The target was a Holliday junction resolvase from Archaea.

Target sequence: MVKAIENYFLRNYDVSRMTMAEATDLRFKRPDLLFIQARRDCLHVIEVESTISRAFSDHHGFKQLSKYKGNYKWLALPYDEYLKAPERVDRECNRRGIGLILVSGIKHLRVWEEIQPTYRRGDFLRYYPEAEQEWYE

Starting minibinder sequence: MSPDERRILELFAERFGLSEEAARLAARRFGGIFRAVEEGRPSPRDRRFIEQFKPDEEERRLVYEAAEALA

Modelled complex:
């Protein structure tokens, strides 16, 4: 699932994928995916969850994303999982300004942007020093 | 449900990579979205779904057949 989302963004956006090994602040877990577009103030942070219960748990999904620094924040879910509680997921995305990426399929994954995230102004790339270094190179 | 209708839903589930339970929910949703587009009144979210999901003609036909099977 993570690879399919990476390929989706590389195909549909002018972005570099950055995989952080570690954040400089231990309160930040490593996001599943980081992308930056042509501007350093267009940092996308994506958390990928395999189940809806993880999406709503205290240490994953929406709550983990609210702690991350980034200009755009996304939750990615399997469509099967989204369909278990679509109104609840929609409400949480809208409430937090978090976008929703849905994934269907087993062998040939289909990926789409169901809900758009809100833009958060700021220079957030500086919180991911290994990714910032890669961006300059 | 008839054997033909079950086969249509199985084909739909296989084509869109969904579990059987999720396929029933998705067929109703996709049918509603496609109908809203054809009737010229898609919500912004429906329009974005079609643009991102990019169903081909066979997939569109299968959506309508699956939605009818559930009616």
């Amino acid at each position: 699932m993570v690879k399919a989302i990476e390929n989706y963004f590389l195909r549909n956006y002018d972005v570099s994928r950055m995989t952080m090994a570690e954040a400089t602040d231990l309160r930040f877990k490593r996001p599943d995916l980081l992308f930056i577009q042509a501007r350093r103030d267009c940092l996308h942070v994506i958390e990928v969850e395999s189940t809806i219960s993880r999406a709503f748990s205290d240490h994953h999904g929406f709550k983990q994303l609210s702690k991350y620094k980034g200009n755009y924040k996304w939750l990615a879910l399997p469509y099967d999982e989204y369909l278990k509680a679509p109104e609840r997921v929609d409400r949480e995305c809208n409430r937090r300004g978090i976008g929703l990426i849905l994934v269907s399929g087993i062998k040939h994954l289909r990926v789409w942007e169901e809900i758009q995230p809100t833009y958060r102004r700021g220079d957030f790339l500086r919180y991911y020093p290994e990714a910032e270094q890669e961006w300059y190179e | 449900m008839s054997p033909d209708e079950r086969r249509i839903l199985e084909l739909f589930a296989e084509r869109f990579g969904l579990s059987e339970e999720a396929a029933r929910l998705a067929a109703r949703r996709f049918g509603g979205i496609f109908r809203a587009v054809e009737e010229g009144r898609p919500s912004p979210r429906d329009r974005r779904f079609i643009e991102q999901f990019k169903p081909d003609e066979e997939e569109r036909r299968l959506v309508y057949e699956a939605a009818e099977a559930l009616a």

All structures and outcomes were computed rather than measured, so every effect on binding is a prediction.

## Mutant 1: Ala22Asn

With Ala22Asn, the binder was predicted to bind more tightly than the starting design. Ala22, in the binder's second helix, had simply rested against target Asp80. Asn22 hydrogen-bonded to both the side chain and backbone of Asp80 and contacted target Leu83. Binder Arg29 meanwhile exchanged its bonds with target Tyr79 and Glu114 for a hydrogen bond to Tyr82. An amide probably suited the acidic neighbor better than a methyl group did. This mutant became the parent.

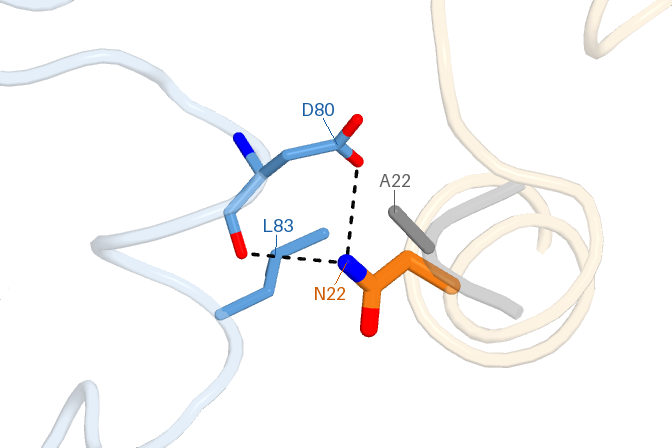
Ala22Asn beside target Asp80 and Leu83, with the old side chain in gray, the new one in orange and target residues in blue. The close-ups each come from a single predicted structure, whose polar contacts are dashed; only those that persist from model to model count as bonds in the text.

## Mutant 2: Ala26Gly

The binder bearing Ala26Gly held the target better than the parent in the model. Ala26, also in the second helix, had grazed target Tyr79 and Leu83, whereas Gly26 grazed only Leu83. Binder Phe53 lost a backbone hydrogen bond to target Arg110. These contacts did not explain the gain. The substitution was carried forward.

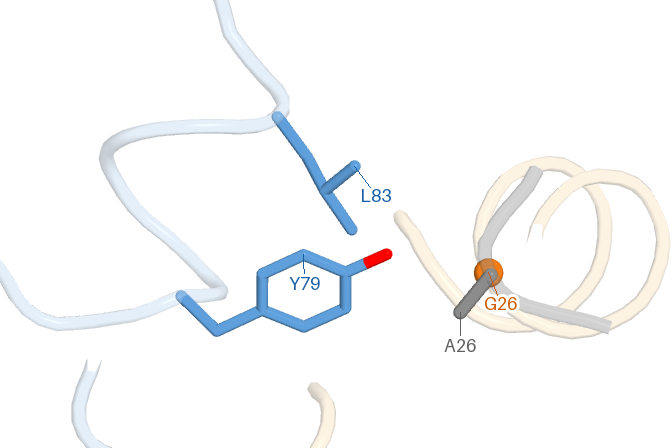
Ala26Gly with target Tyr79 and Leu83.

## Mutant 3: Phe30Gln

The Phe30Gln mutant was expected to bind about as well as the parent. Gln30, in the second helix, kept the contact with target Tyr79 and added a hydrogen bond to it. Binder Leu18 gained contact with target Asp80 and Leu83, but binder Arg15 approached the like-charged target Arg110. These changes may have offset one another, and Phe30 was retained.

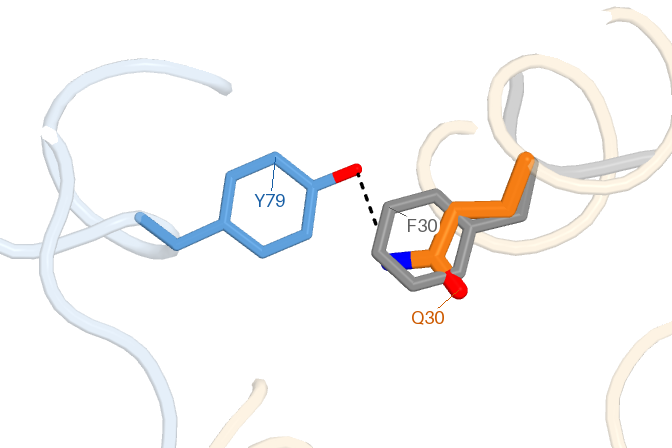
Phe30Gln with target Tyr79.

## Mutant 4: Leu25Arg

Leu25Arg was a predicted loss for binding. Like the leucine, Arg25 lay against target Leu83 from the second helix, and it added a hydrogen bond to that residue's backbone. The backbone bond between binder Phe53 and target Arg110 also returned. The cost of placing a flexible, charged side chain against a hydrophobic one may have outweighed both bonds. The parent was unchanged.

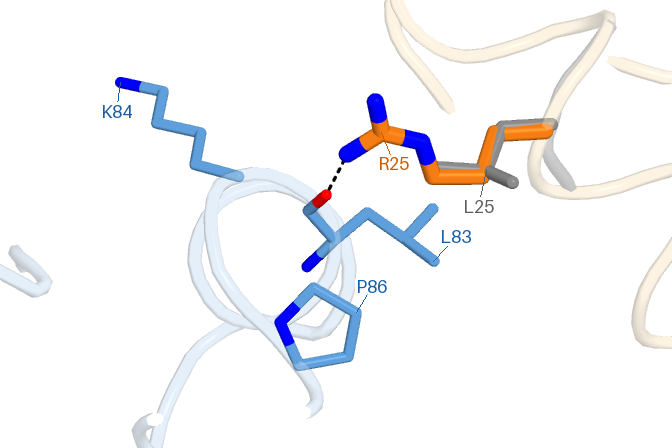
Leu25Arg with target Leu83, Lys84 and Pro86.

## Mutant 5: Phe53Asp

Computed affinity fell far below the parent's with Phe53Asp. Phe53, in the binder's third helix, had lain across target Arg110 and Trp112. The mutant could not be placed reliably on the target, so its contacts were unknown. Although aspartate could in principle pair with arginine, it was probably too short and too charged to cover the tryptophan. It was discarded.

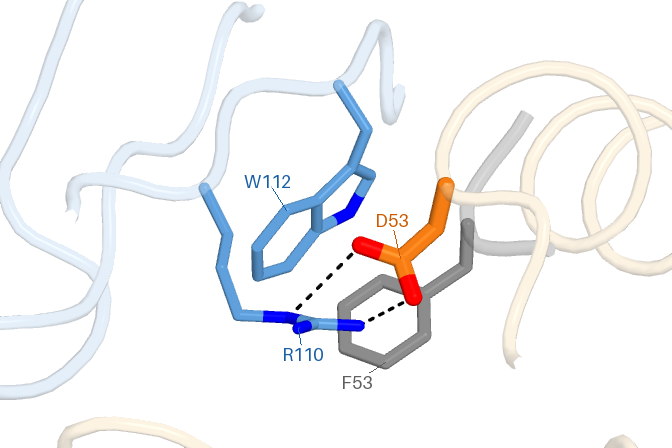
Phe53Asp with target Arg110 and Trp112.

## Mutant 6: Phe49Asp

When Phe49Asp was modeled, the complex was greatly destabilized. Phe49, a helical turn from position 53, had also pressed against target Trp112, and the mutant gave no trustworthy binding arrangement. Loss of the aromatic contact was a plausible cause, and Phe49 was kept.

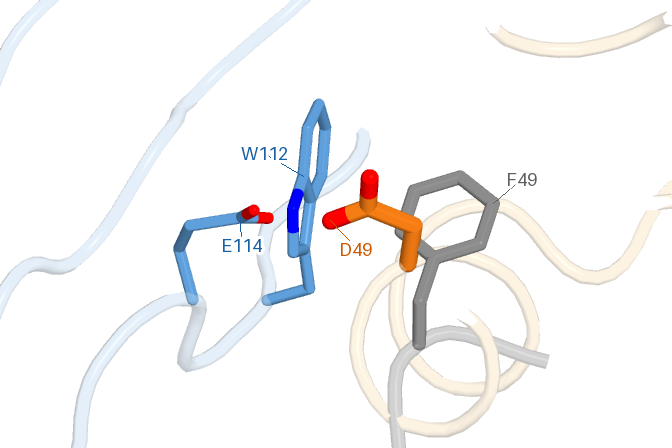
Phe49Asp, laid onto the earlier design's pose, with target Trp112 and Glu114.

## Mutant 7: Gln52His

With Gln52His, predicted binding was looser than the parent's. Gln52, in the third helix, had contacted target Trp112 and Glu113 and hydrogen-bonded to target Tyr8 and the Glu113 backbone. His52 kept the contacts but neither bond. Its rigid ring may have occupied the space without satisfying the surrounding polar groups. The substitution was dropped.

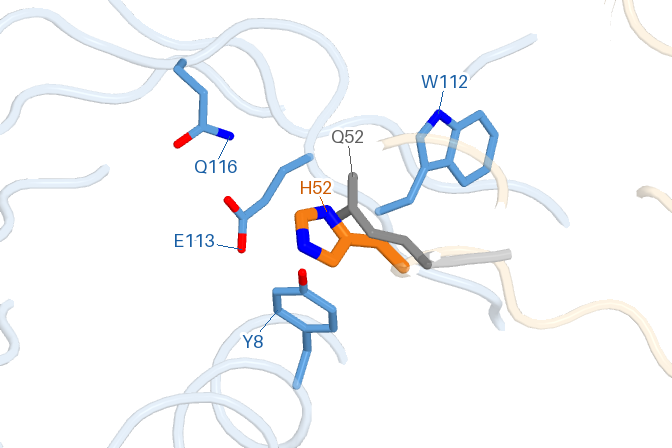
Gln52His with target Tyr8, Trp112, Glu113 and Gln116.

## Mutant 8: Leu18Tyr

The binder bearing Leu18Tyr was predicted to hold the target far less well than the parent. Leu18, in the loop between the first two helices, had nestled against target Tyr79. No dependable complex emerged for the mutant, perhaps because the larger, hydroxyl-bearing ring did not fit there. Leu18 was retained.

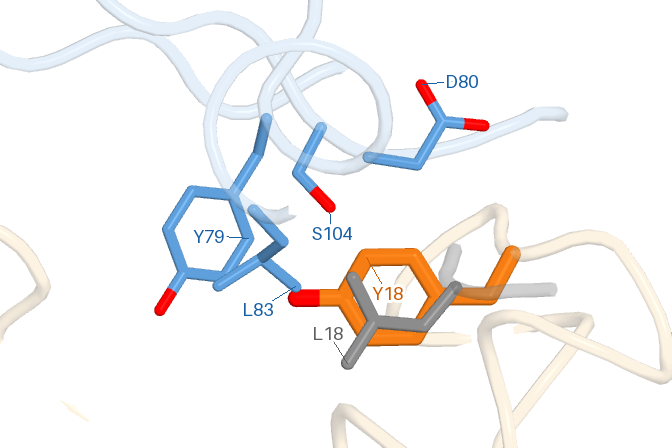
Leu18Tyr with target Tyr79, Asp80, Leu83 and Ser104.

## Mutant 9: Glu59Arg

The Glu59Arg mutant was expected to bind much less tightly than the parent. Glu59, in the binder's fourth helix, had formed a salt bridge with target Arg110. The mutant's position on the target was uncertain, but reversing the charge presumably turned attraction into repulsion. The parent stood.

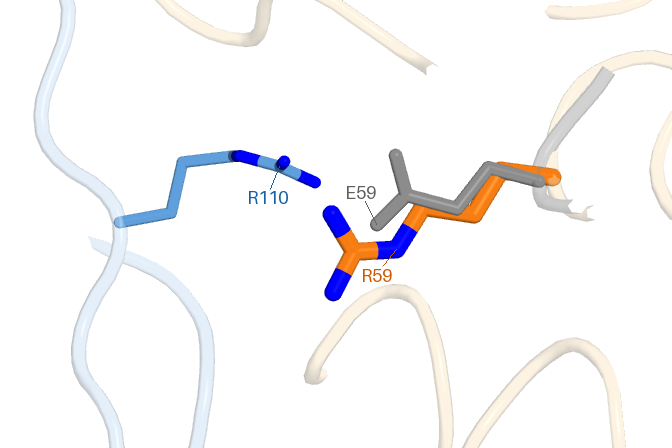
Glu59Arg, laid onto the earlier design's pose, with target Arg110.

## Mutant 10: Asn22Gly

Asn22Gly was a large predicted loss for binding. Gly22 lost the hydrogen bonds to target Asp80 and only brushed that residue and Leu83. Together with the earlier alanine comparison, this suggested that the asparagine side chain anchored this part of the second helix. Asn22 was kept.

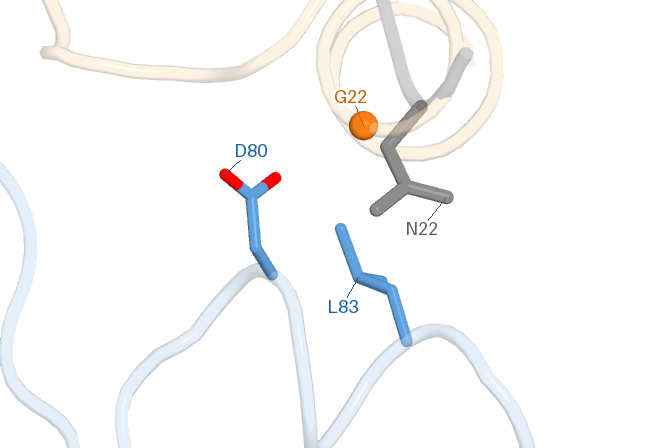
Asn22Gly with target Asp80 and Leu83.

## Mutant 11: Leu25Ile and Phe53Gln

With Leu25Ile and Phe53Gln together, computed affinity improved on the parent's. Ile25 touched target Leu83 more lightly than leucine had. Gln53 maintained contact with target Trp112 and hydrogen-bonded to Arg110, as a longer, neutral amide could plausibly do better than aspartate. Binder Phe16 gained contact with Arg110, and binder Gly17 formed a backbone-to-backbone hydrogen bond with target Gly105, although binder Arg15 moved near the like-charged Arg110. Neither substitution could be credited alone, and both entered the parent.

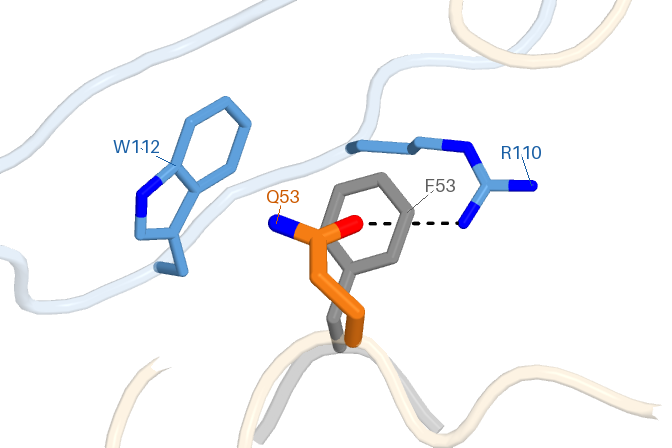
Phe53Gln with target Arg110 and Trp112.

## Mutant 12: Arg45Asp

Modeling Arg45Asp greatly destabilized the complex. From the third helix, Arg45 had formed salt bridges with target Asp90 and Glu114, hydrogen-bonded to Tyr82, and lain along Glu114 and Ile115. The mutant found no convincing placement, probably because a short acid could not sustain this network and would repel both carboxylates. It was discarded.

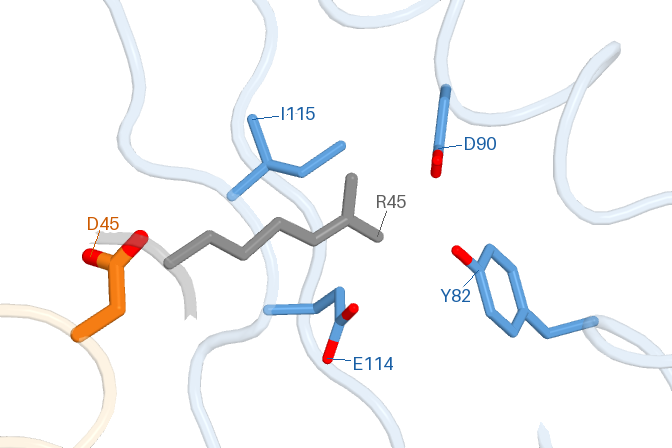
Arg45Asp with target Tyr82, Asp90, Glu114 and Ile115.

## Mutant 13: Gln52Arg

With Gln52Arg, the binder was predicted to be far looser than the parent. Arg52 still hydrogen-bonded to target Tyr8, rested against it and formed a salt bridge with Glu113. However, it lost the close contacts with target Trp112 and Glu113 and the bond to the Glu113 backbone. As with histidine, a bulkier side chain may have fitted poorly. Gln52 was retained.

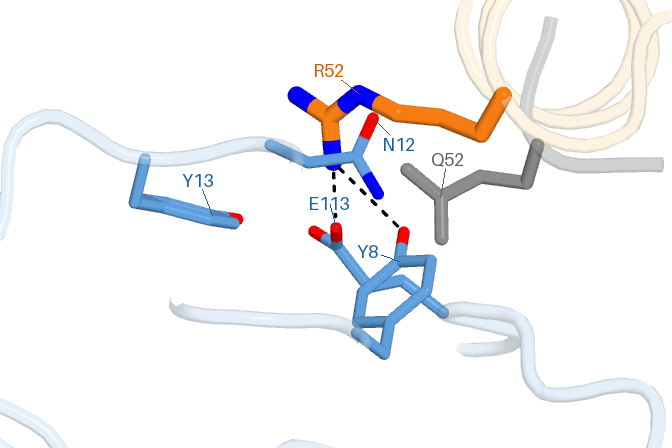
Gln52Arg, with the old binder laid onto the new pose, beside target Tyr8, Asn12, Tyr13 and Glu113.

## Mutant 14: Phe49Met

The binder bearing Phe49Met held the target far worse than the parent in the model. The Phe49 contact with target Trp112 had no identifiable replacement, because the mutant's docking was unreliable. Since methionine is also hydrophobic, the flat aromatic ring itself probably mattered. The parent was unchanged.

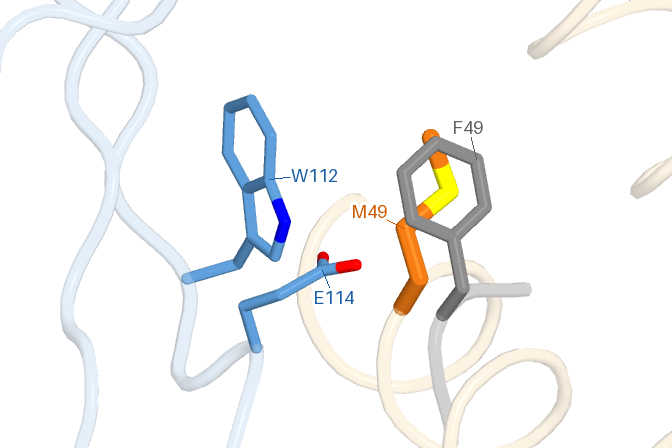
Phe49Met with target Trp112 and Glu114.

## Mutant 15: Arg15His and Gln52Gly

The mutant combining Arg15His and Gln52Gly was expected to bind about as well as the parent. Arg15, in the first helix, had made a backbone hydrogen bond to target Arg110 while placing a like charge nearby. His15 only skimmed target Gly105 and Arg110. Gly52 lost the glutamine's bonds and lightly touched target Arg110, Val111 and Trp112.

Binder Arg48 and Phe49 gained contacts with target Glu113 and Tyr79, respectively, while binder Phe16, Gly17 and Gln53 lost hydrogen bonds. Relief of repulsion may have balanced the losses, or position 52 may have tolerated a small residue better than a large one. The two effects could not be separated, and neither substitution was kept.

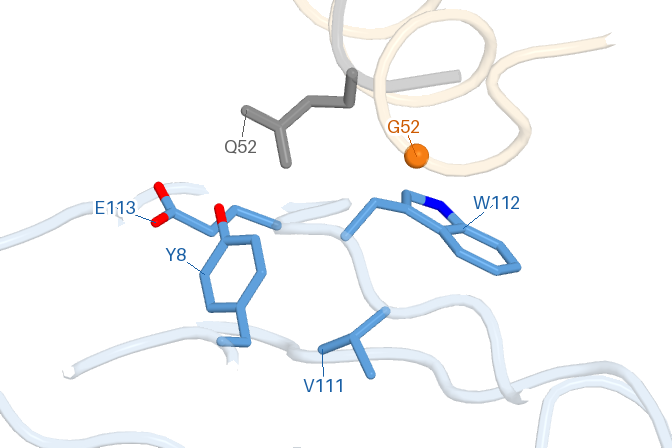
Gln52Gly with target Tyr8, Val111, Trp112 and Glu113.

## Mutant 16: Phe16Asn

Phe16Asn was a large loss for predicted binding. Phe16, in the first helix, had leaned on target Arg110 and made a backbone hydrogen bond to Ser104. Asn16 bonded to target Ser104 and the Gly105 backbone but left Arg110, and the binder shifted.

Binder Gly17 and Ser19 lost hydrogen bonds to target Gly105 and Asp80. Binder Leu18, Arg29 and Phe30 gained interactions with target Asp80, Glu114 and Trp112, respectively, and binder Arg15 no longer crowded Arg110, but these changes did not compensate. The ring may have held the adjoining loop in place, and it was retained.

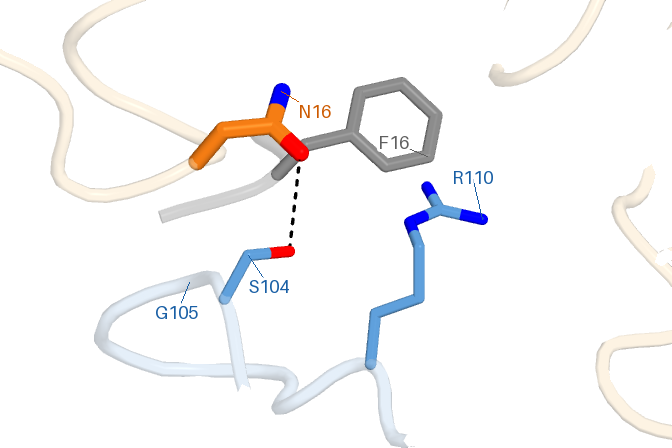
Phe16Asn, with the old binder laid onto the new pose, beside target Ser104, Gly105 and Arg110.

## Mutant 17: Asp4Ser and Gln53Phe

Computed affinity declined sharply from the parent's with Asp4Ser and Gln53Phe. Position 4, in the first helix, made no steady target contact with either residue. Phe53 lay against target Arg110 and Trp112 but lacked the glutamine's hydrogen bond. Binder Phe16 and Gly17 lost their interactions with target Ser104, Arg110 and Gly105, while binder Leu18 gained contact with Asp80. The contacts pointed toward position 53, although an indirect effect of Ser4 could not be excluded. Neither substitution was adopted.

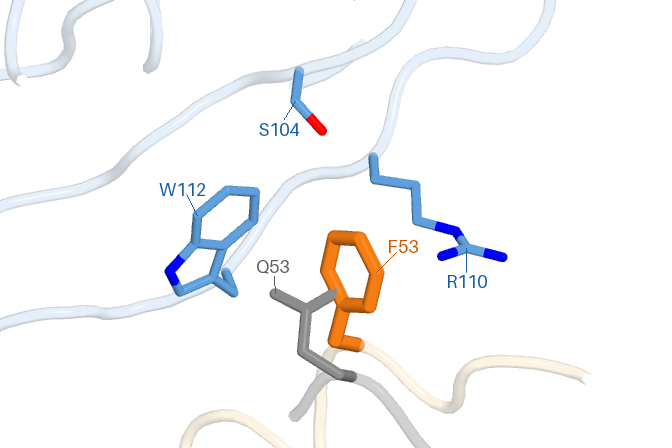
Gln53Phe with target Ser104, Arg110 and Trp112.

## Final design

Mutant 11 was the best overall, carrying Ala22Asn, Leu25Ile, Ala26Gly and Phe53Gln. It was predicted to bind far better than the starting design, with a confidently modeled interface.

Final sequence: MSPDERRILELFAERFGLSEENARIGARRFGGIFRAVEEGRPSPRDRRFIEQQKPDEEERRLVYEAAEALA

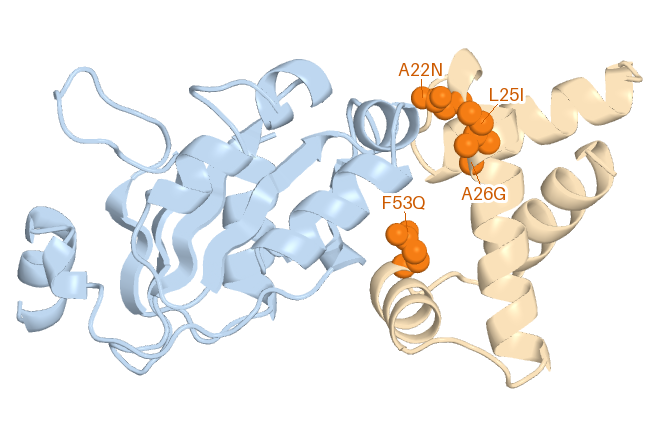
The final complex, with the target in pale blue, the binder in pale orange and side chains that differ from the start as orange spheres.

On the target's helical patch, the predictions favored an amide at binder position 22 to bond with target Asp80, and leucine rather than tyrosine at 18 against target Tyr79. Near target Leu83, they favored an aliphatic residue over arginine at binder position 25 and glycine over alanine at 26. Position 30 accepted phenylalanine or glutamine.

Along the target's strands, they favored aromatic rings at binder positions 16 and 49, against target Arg110 and Trp112. They also favored complementary charges, with binder Arg45 facing target Asp90 and Glu114, and binder Glu59 facing Arg110. Glutamine suited position 52 and apparently 53, although the latter was never tested alone. The changes to avoid were charge reversal at 45 or 59, ring removal at 16 or 49, glycine at 22, bulkier residues at 52 and aspartate at 53. Additional polar bonds alone did not ensure a predicted gain.